Q: What is the target, and where is its site?

A: It is a Chitinophaga protein with an antitoxin SocA-like Panacea domain. The site is mostly helical, with aromatic and aliphatic side chains among glutamates and basic residues.

Q: Here are the starting sequences.

Target: MIYDANAIANWFLGRIDTNAGDTISHLKLQKLIYYAQAWHLAIYGKPLFKEKIESWPNGPVVASIYHRFKDIPRAAAIDSFKDWAKTDFSAEIEELLEEVYTIYGEHSAGYLQELTKRELPWKKARKGLDMFEKVDKAITHKDMIDYYKKRMNNGKKAS

Minibinder, 86 residues: MTQEEFEEMVEGLDKEELEELKAEVIDELPDLTIQLWVNRYGNGGGADEDLAKRLFAETRKWYRRWAAISKRLDEVEAEEDEDEDQ

Modelled complex:
């Protein structure tokens, strides 16, 4: 099954552990959504959600998610107490989303931004562009699979 | 090296040294991250939960180091802006 990126965003917004003081900005949300797609592609060979991921100057962005939250001040946390619409994901998909949150969710938006910009899928989509050039050029599924699957295979061999 | 010792060392670095160290420290995190994904999805049937615990602990250690460098860089940049502004 293929989902809308909004369904994935809502899952992360509902997962935030506010008792631990966790907050989520729209920049951090974008990176969690990116890693959900990237690892779903690497593991299962097919996309989790239908929207393209664009290679913006500050890292990967899903445009529809940007527009959804554009009226929230850039520094502000997205309201984690709002009753966001839920999607019934399979146990397999919920395990993937939980692993994304567990691995990446405790890191700052600034760290995740820097991490995505050091990885080949974003860098390859930006090739030939000025640092601040604004484009909607997609980060391709092929490049995400090639990079994350290759790194996972190399990690098995190195361990 | 303890986190406290790391933070004391970072206080003695200039901006160029901080940027170089930050790049080195962040390079440790992708491999640890990959190992977490390998442990969960690469074994064909079951994660090693003790290995996961150790990998998360190591990841948190290096992330804290990255965050300390980033904080120090912000401080150094603010000090430079004050000097330039008179």
């Amino acid at each position: 099954m293929i989902y809308d990126a909004n369904a994935i965003a809502n899952w992360f917004l509902g997962r935030i552990d506010t008792n631990a003081g966790d907050t989520i900005s729209h920049l951090k949300l974008q990176k969690l959504i990116y890693y959900a797609q990237a690892w779903h592609l690497a593991i299962y060979g097919k996309p989790l959600f239908k929207e393209k991921i664009e290679s913006w100057p500050n890292g990967p962005v899903v445009a529809s998610i940007y527009h959804r939250f554009k009226d929230i001040p850039r520094a502000a946390a997205i309201d984690s107490f709002k009753d966001w619409a839920k999607t019934d994901f399979s146990a397999e998909i919920e395990e993937l989303l939980e692993e994304v949150y567990t691995i990446y969710g405790e890191h700052s938006a600034g760290y995740l931004q820097e991490l995505t910009k050091r990885e080949l899928p974003w860098k390859k989509a930006r090739k030939g562009l000025d640092m601040f050039e604004k484009v909607d050029k997609a980060i391709t599924h092929k490049d995400m699979i090639d990079y994350y699957k290759k790194r996972m295979n190399n990690g098995k061999k190195a361990s | 090296m303890t986190q406290e010792e790391f933070e004391e060392m970072v206080e003695g670095l200039d901006k160029e040294e901080l940027e170089e160290l930050k790049a080195e420290v962040i390079d440790e995190l992708p491999d640890l991250t990959i190992q977490l994904w390998v442990n969960r999805y690469g074994n064909g049937g079951g994660a090693d939960e003790d290995l996961a615990k150790r990998l998360f602990a190591e990841t948190r250690k290096w992330y804290r180091r990255w965050a300390a460098i980033s904080k120090r860089l912000d401080e150094v940049e603010a000090e430079e802006d004050e000097d330039e502004d008179q």

How should I read your answers?

A: Every structure and change in binding is computed, not measured. Each variant mutates the binder and is compared with the template, the best design so far.

Q: Rate I34K+Y63T as a modification to the starting binder.

A: Very harmful, by prediction. Ile34 in the binder's second helix packs against the target's Trp39 and Arg151. Lysine leaves Trp39 and brings a like charge near Arg151. In the third helix, threonine keeps Tyr63's contact with the target's His107 but loses Tyr111 and a hydrogen bond to Ser108's backbone. Either mutation could be costly, and neither is kept.

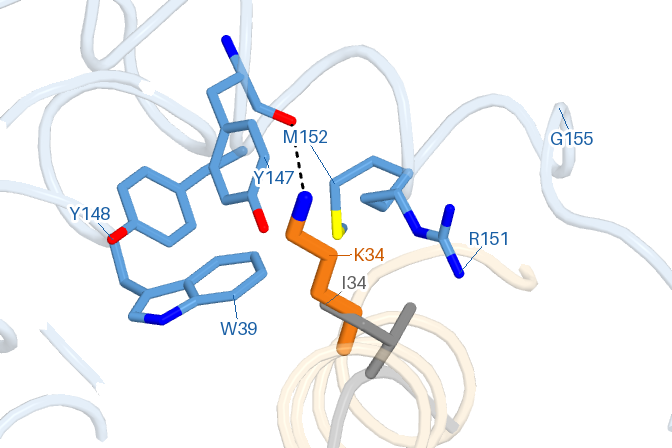
I34K near the target's Trp39 and Arg151, with the old side chain gray, the new one orange and target residues blue. These views use one predicted model apiece and draw its polar contacts as dashes; only those that persist from model to model count as bonds in the text.

Q: What happens to binding with I26L+I34T?

A: It is predicted to improve, making this the template. Leu26, in the second helix, keeps the target's Tyr111 and Arg118, while Glu114 packs against the binder's Lys22 instead. Thr34 keeps Arg151 but loses Trp39. These contacts don't clearly explain the gain.

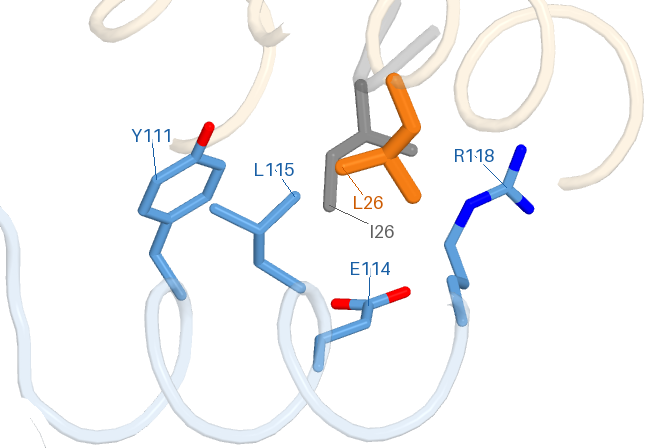
I26L beside the target's Tyr111, Glu114 and Arg118.

Q: Tell me plainly whether R40K+N43E+W66F helps or harms.

A: Neither, in the model, so the template stays. Lys40 moves the second helix's salt bridge from the target's Glu99 to Glu95. Loop position 43 hardly engages the target either way. Phe66, in the third helix, retains Tyr111 but gives up tryptophan's contacts with Gly110 and Glu114.

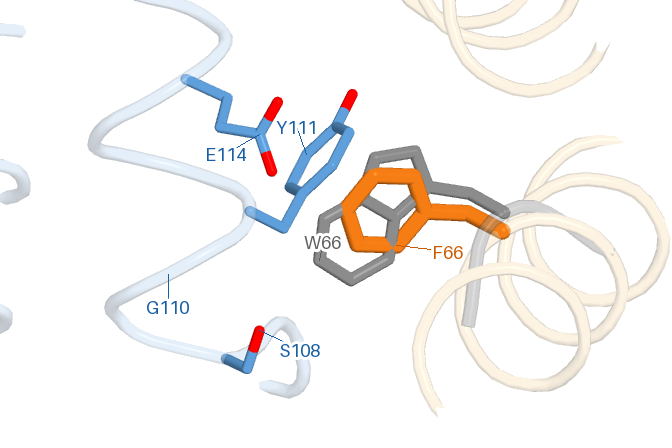
W66F near the target's Gly110, Tyr111 and Glu114.

Q: How would you rate F56N+W66Q?

A: Harmful, the prediction says, and it is dropped. Phe56 in the third helix rests on the target's Thr102, which asparagine only grazes. Gln66 keeps just Tyr111, much as phenylalanine did without a net penalty, so losing aromatic bulk at one or both positions may be the trouble.

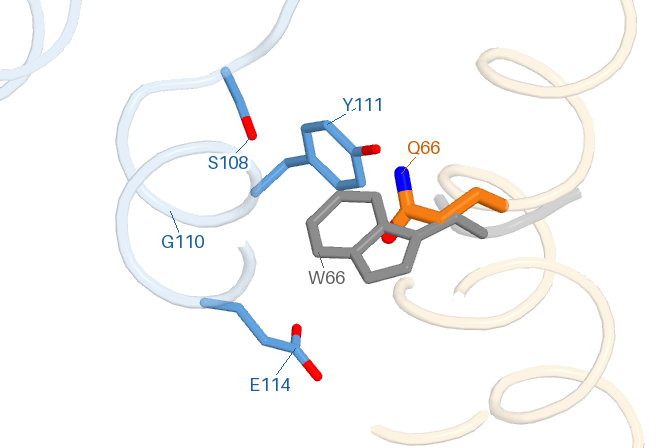
W66Q near the target's Gly110, Tyr111 and Glu114.

Q: And if we go with T34M+Y63Q?

A: Predicted binding improves, giving a new template. Met34 reaches the target's Trp39 while keeping Arg151, plausibly because it is long, flexible and uncharged. Gln63 trades Tyr111 and Ser108 for packing on Glu106 and a hydrogen bond to His107. Neither mutation can claim the gain alone.

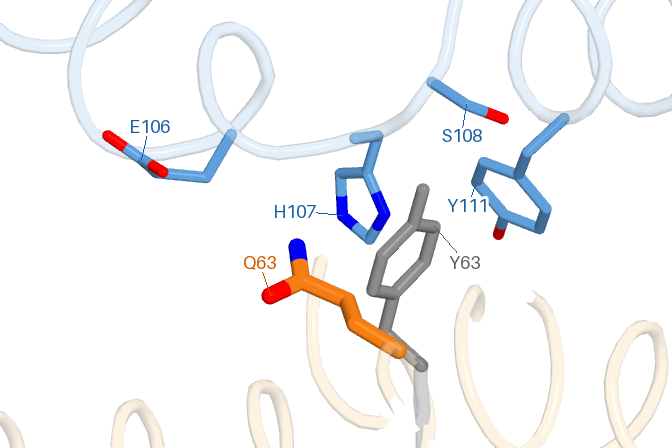
Y63Q among the target's Glu106, His107, Ser108 and Tyr111.

Q: Does L36F+F56I help or harm?

A: It harms predicted binding greatly and is discarded. In the second helix, Phe36 adds the target's Glu99 to leucine's contact with Ile103, while Ile56 keeps Thr102 but loses Ile103. The binder's Trp37 also loses its hydrogen bond to the target's Tyr104, and the binder's Tyr41 loses packing. The reshaped side chains may unseat the helix.

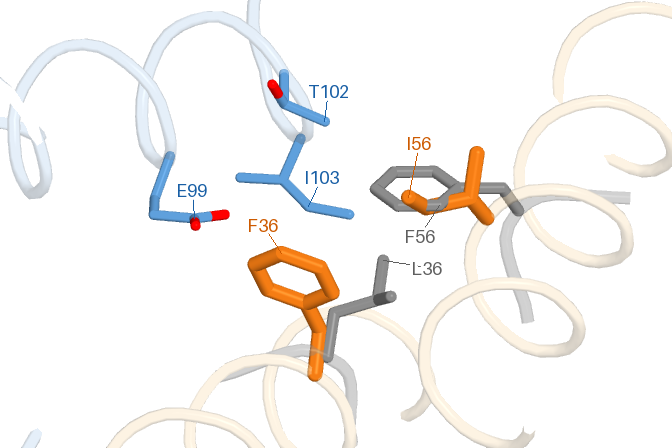
L36F+F56I facing the target's Glu99, Thr102 and Ile103.

Q: Rate W37M+Y41F for me.

A: Harmful, as modelled, so the template stands. The binder's Trp37 fills a largely hydrophobic pocket formed by the target's Trp39, Ile43, Leu96, Glu99, Val100, Ile103 and Tyr104. Methionine reaches only Trp39, Ile103 and Tyr104, with no hydrogen bond. A helical turn away, Phe41 retains tyrosine's packing, so the underfilled pocket is the likelier cause.

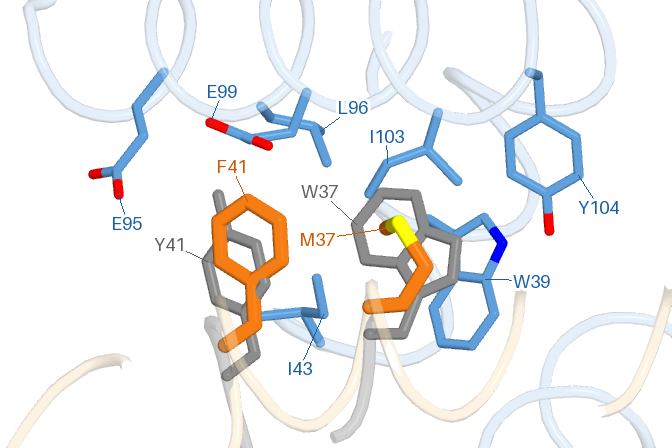
W37M+Y41F against the target's Trp39, Ile43, Leu96, Ile103 and Tyr104.

Q: What does P30I+F56H+Q63Y do to binding?

A: It is expected to strengthen it, and this becomes the template. Pro30 in the second helix touches only the target's Leu115; isoleucine also reaches Arg118 and Glu119, and may suit a helix better. His56 keeps a ring against Thr102 and Ile103. Restored Tyr63 regains Tyr111 and its hydrogen bonds to Ser108. The individual contributions can't be separated.

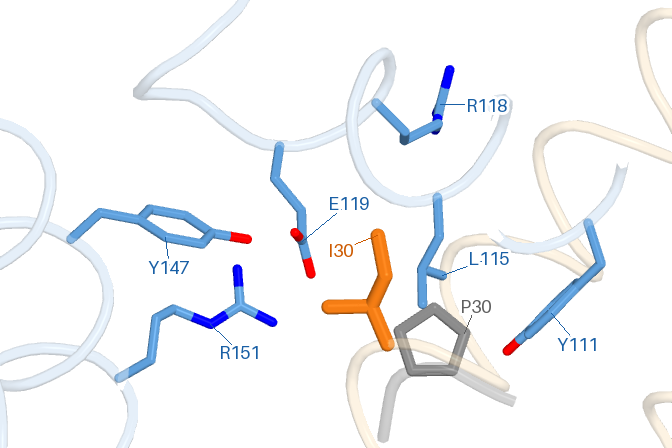
P30I beside the target's Leu115, Arg118 and Glu119.

Q: Plainly, is D31Y+S70H a help or a harm?

A: Neither, by prediction, and it isn't kept. Asp31 in the second helix forms a salt bridge with the target's Arg151, whereas tyrosine finds no lasting partner. Position 70 in the third helix only brushes Glu114 either way. That bridge looks dispensable.

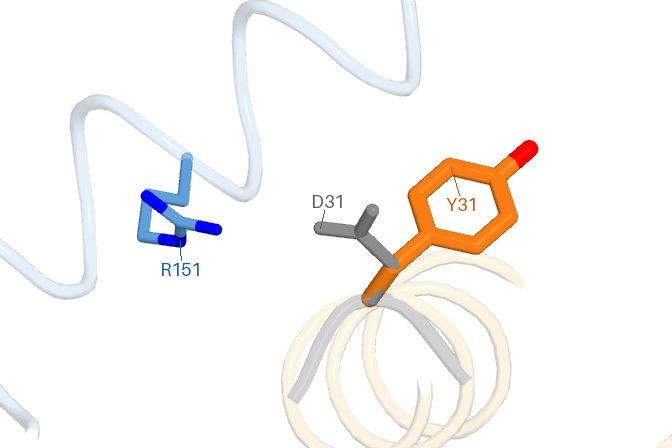
D31Y near the target's Arg151.

Q: What is your rating of T33M+W37H+R60I?

A: Very harmful in the prediction, and it is dropped. In the template, Thr33 packs on the target's Ile103 and Tyr104, Trp37 fills the pocket, and the third helix's Arg60 pairs with the target's Glu106. The variant can't be placed reliably, so its contacts are unknown. Shrinking Trp37 is a reasonable suspect, though not an isolated one.

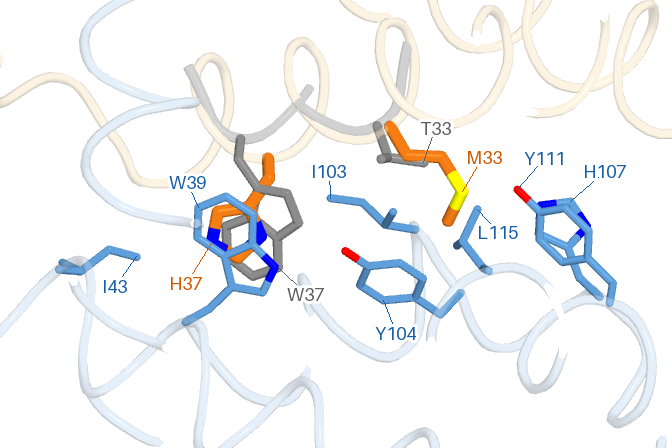
W37H+T33M laid onto the earlier design's pose, near the target's Trp39, Ile103 and Tyr104.

Q: What happens with L29S+S70N?

A: Predicted binding is roughly unchanged, as the template remains. Ser29, in the second helix, still touches the target's Tyr111 and adds a hydrogen bond, perhaps offsetting leucine's lost bulk. Asn70, like serine, only skims Glu114.

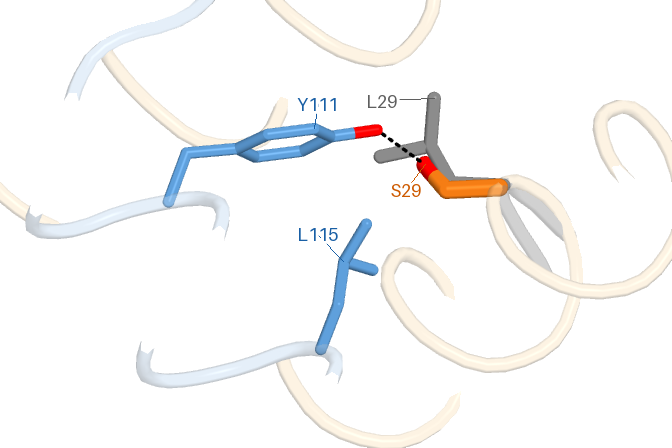
L29S beside the target's Tyr111 and Leu115.

Q: Tell me whether A23E+N43Y helps or harms.

A: Neither, as computed, so it isn't adopted. Ala23 in the second helix scarcely reaches the target's Arg118. Glutamate forms a salt bridge there, but the binder's Leu26 loses that arginine, possibly cancelling the gain. Tyr43, like asparagine, makes no stable contact.

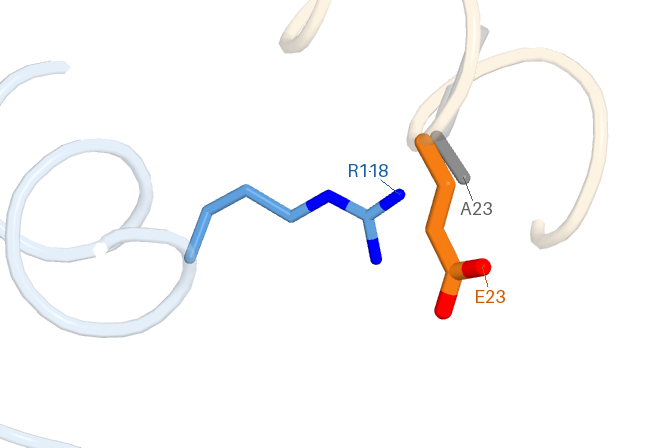
A23E beside the target's Arg118.

Q: Rate T33N+S70H as a modification.

A: Most likely neutral, by prediction, and the template holds. Asn33 keeps threonine's contact with the target's Ile103 but loses Tyr104, and His70 remains peripheral. Position 33 seems to tolerate another small polar residue.

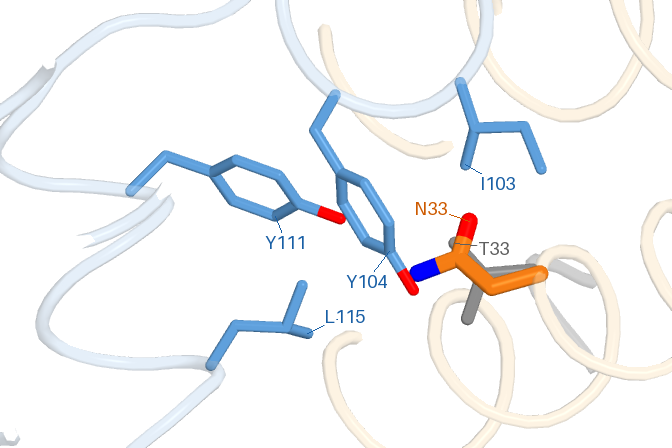
T33N near the target's Ile103 and Tyr104.

Q: What happens to binding with A23Q+V38F+R40N?

A: Little changes in the model, so it isn't carried forward. Gln23 hydrogen-bonds to the target's Arg118, again as the binder's Leu26 loses it. Phe38, in the second helix, keeps valine's contact with Met152 and exchanges Gly155 for Lys156. Asn40 still touches Glu99 but forfeits the salt bridge to Glu95. These positions may be forgiving, or the effects may cancel.

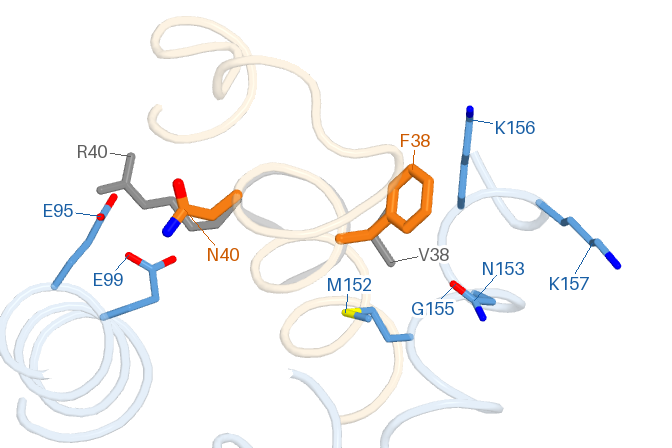
V38F+R40N near the target's Glu95, Glu99, Met152 and Lys156.

Q: Does L26R+Y63P help or harm?

A: It does great harm to predicted binding and is discarded. Arg26 pairs with the target's Glu114, but the binder's Lys22 loses that salt bridge. Arginine also gives up leucine's packing on Tyr111 and sits near the like-charged Arg118. Pro63 keeps only His107 of tyrosine's partners and may distort the third helix.

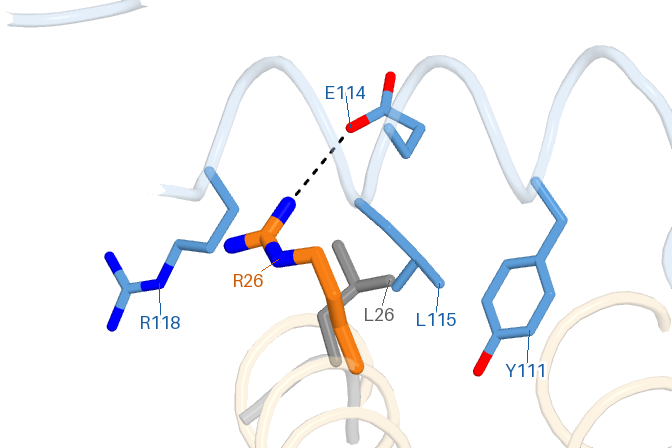
L26R among the target's Tyr111, Glu114 and Arg118.

Q: Which design is best overall?

A: The template carrying I26L+P30I+I34M+F56H relative to the start. It is predicted to bind far better, with a confidently modelled interface.

Final sequence: MTQEEFEEMVEGLDKEELEELKAEVLDELIDLTMQLWVNRYGNGGGADEDLAKRLHAETRKWYRRWAAISKRLDEVEAEEDEDEDQ

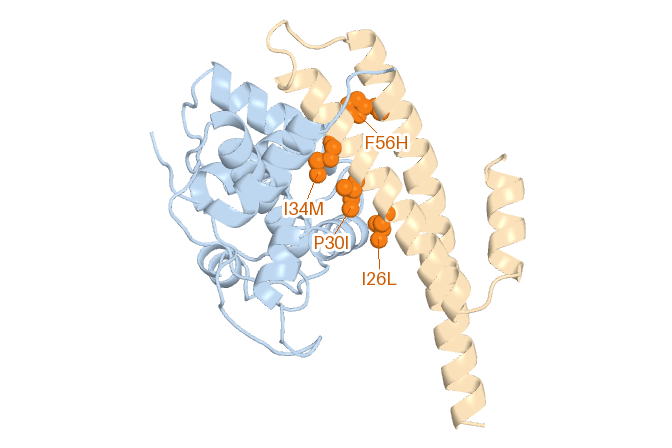
The final complex, target pale blue and binder pale orange, with side chains that differ from the start as orange spheres.

Q: What does this target want from a binder?

A: The predictions favor tryptophan at binder position 37, filling the pocket and hydrogen-bonding to the target's Tyr104, flanked by Leu36 and Tyr41. They favor uncharged packing from the binder's Leu26, Ile30 and Met34 along the target's Tyr111, Leu115, Arg118, Trp39 and Arg151. On the third helix, rings appear to suit positions 56 and 66, and the final design uses tyrosine at 63, although glutamine also features in an improved variant.

Binder positions 23, 29, 31, 38, 40, 43 and 70 look more permissive, and a new salt bridge or hydrogen bond is no guarantee of a predicted gain. The predictions argue against shrinking Trp37, placing positive charge at 26 or 34 beside the target's arginines, enlarging Leu36, or putting threonine or proline at 63, though each warning comes from a variant with several mutations.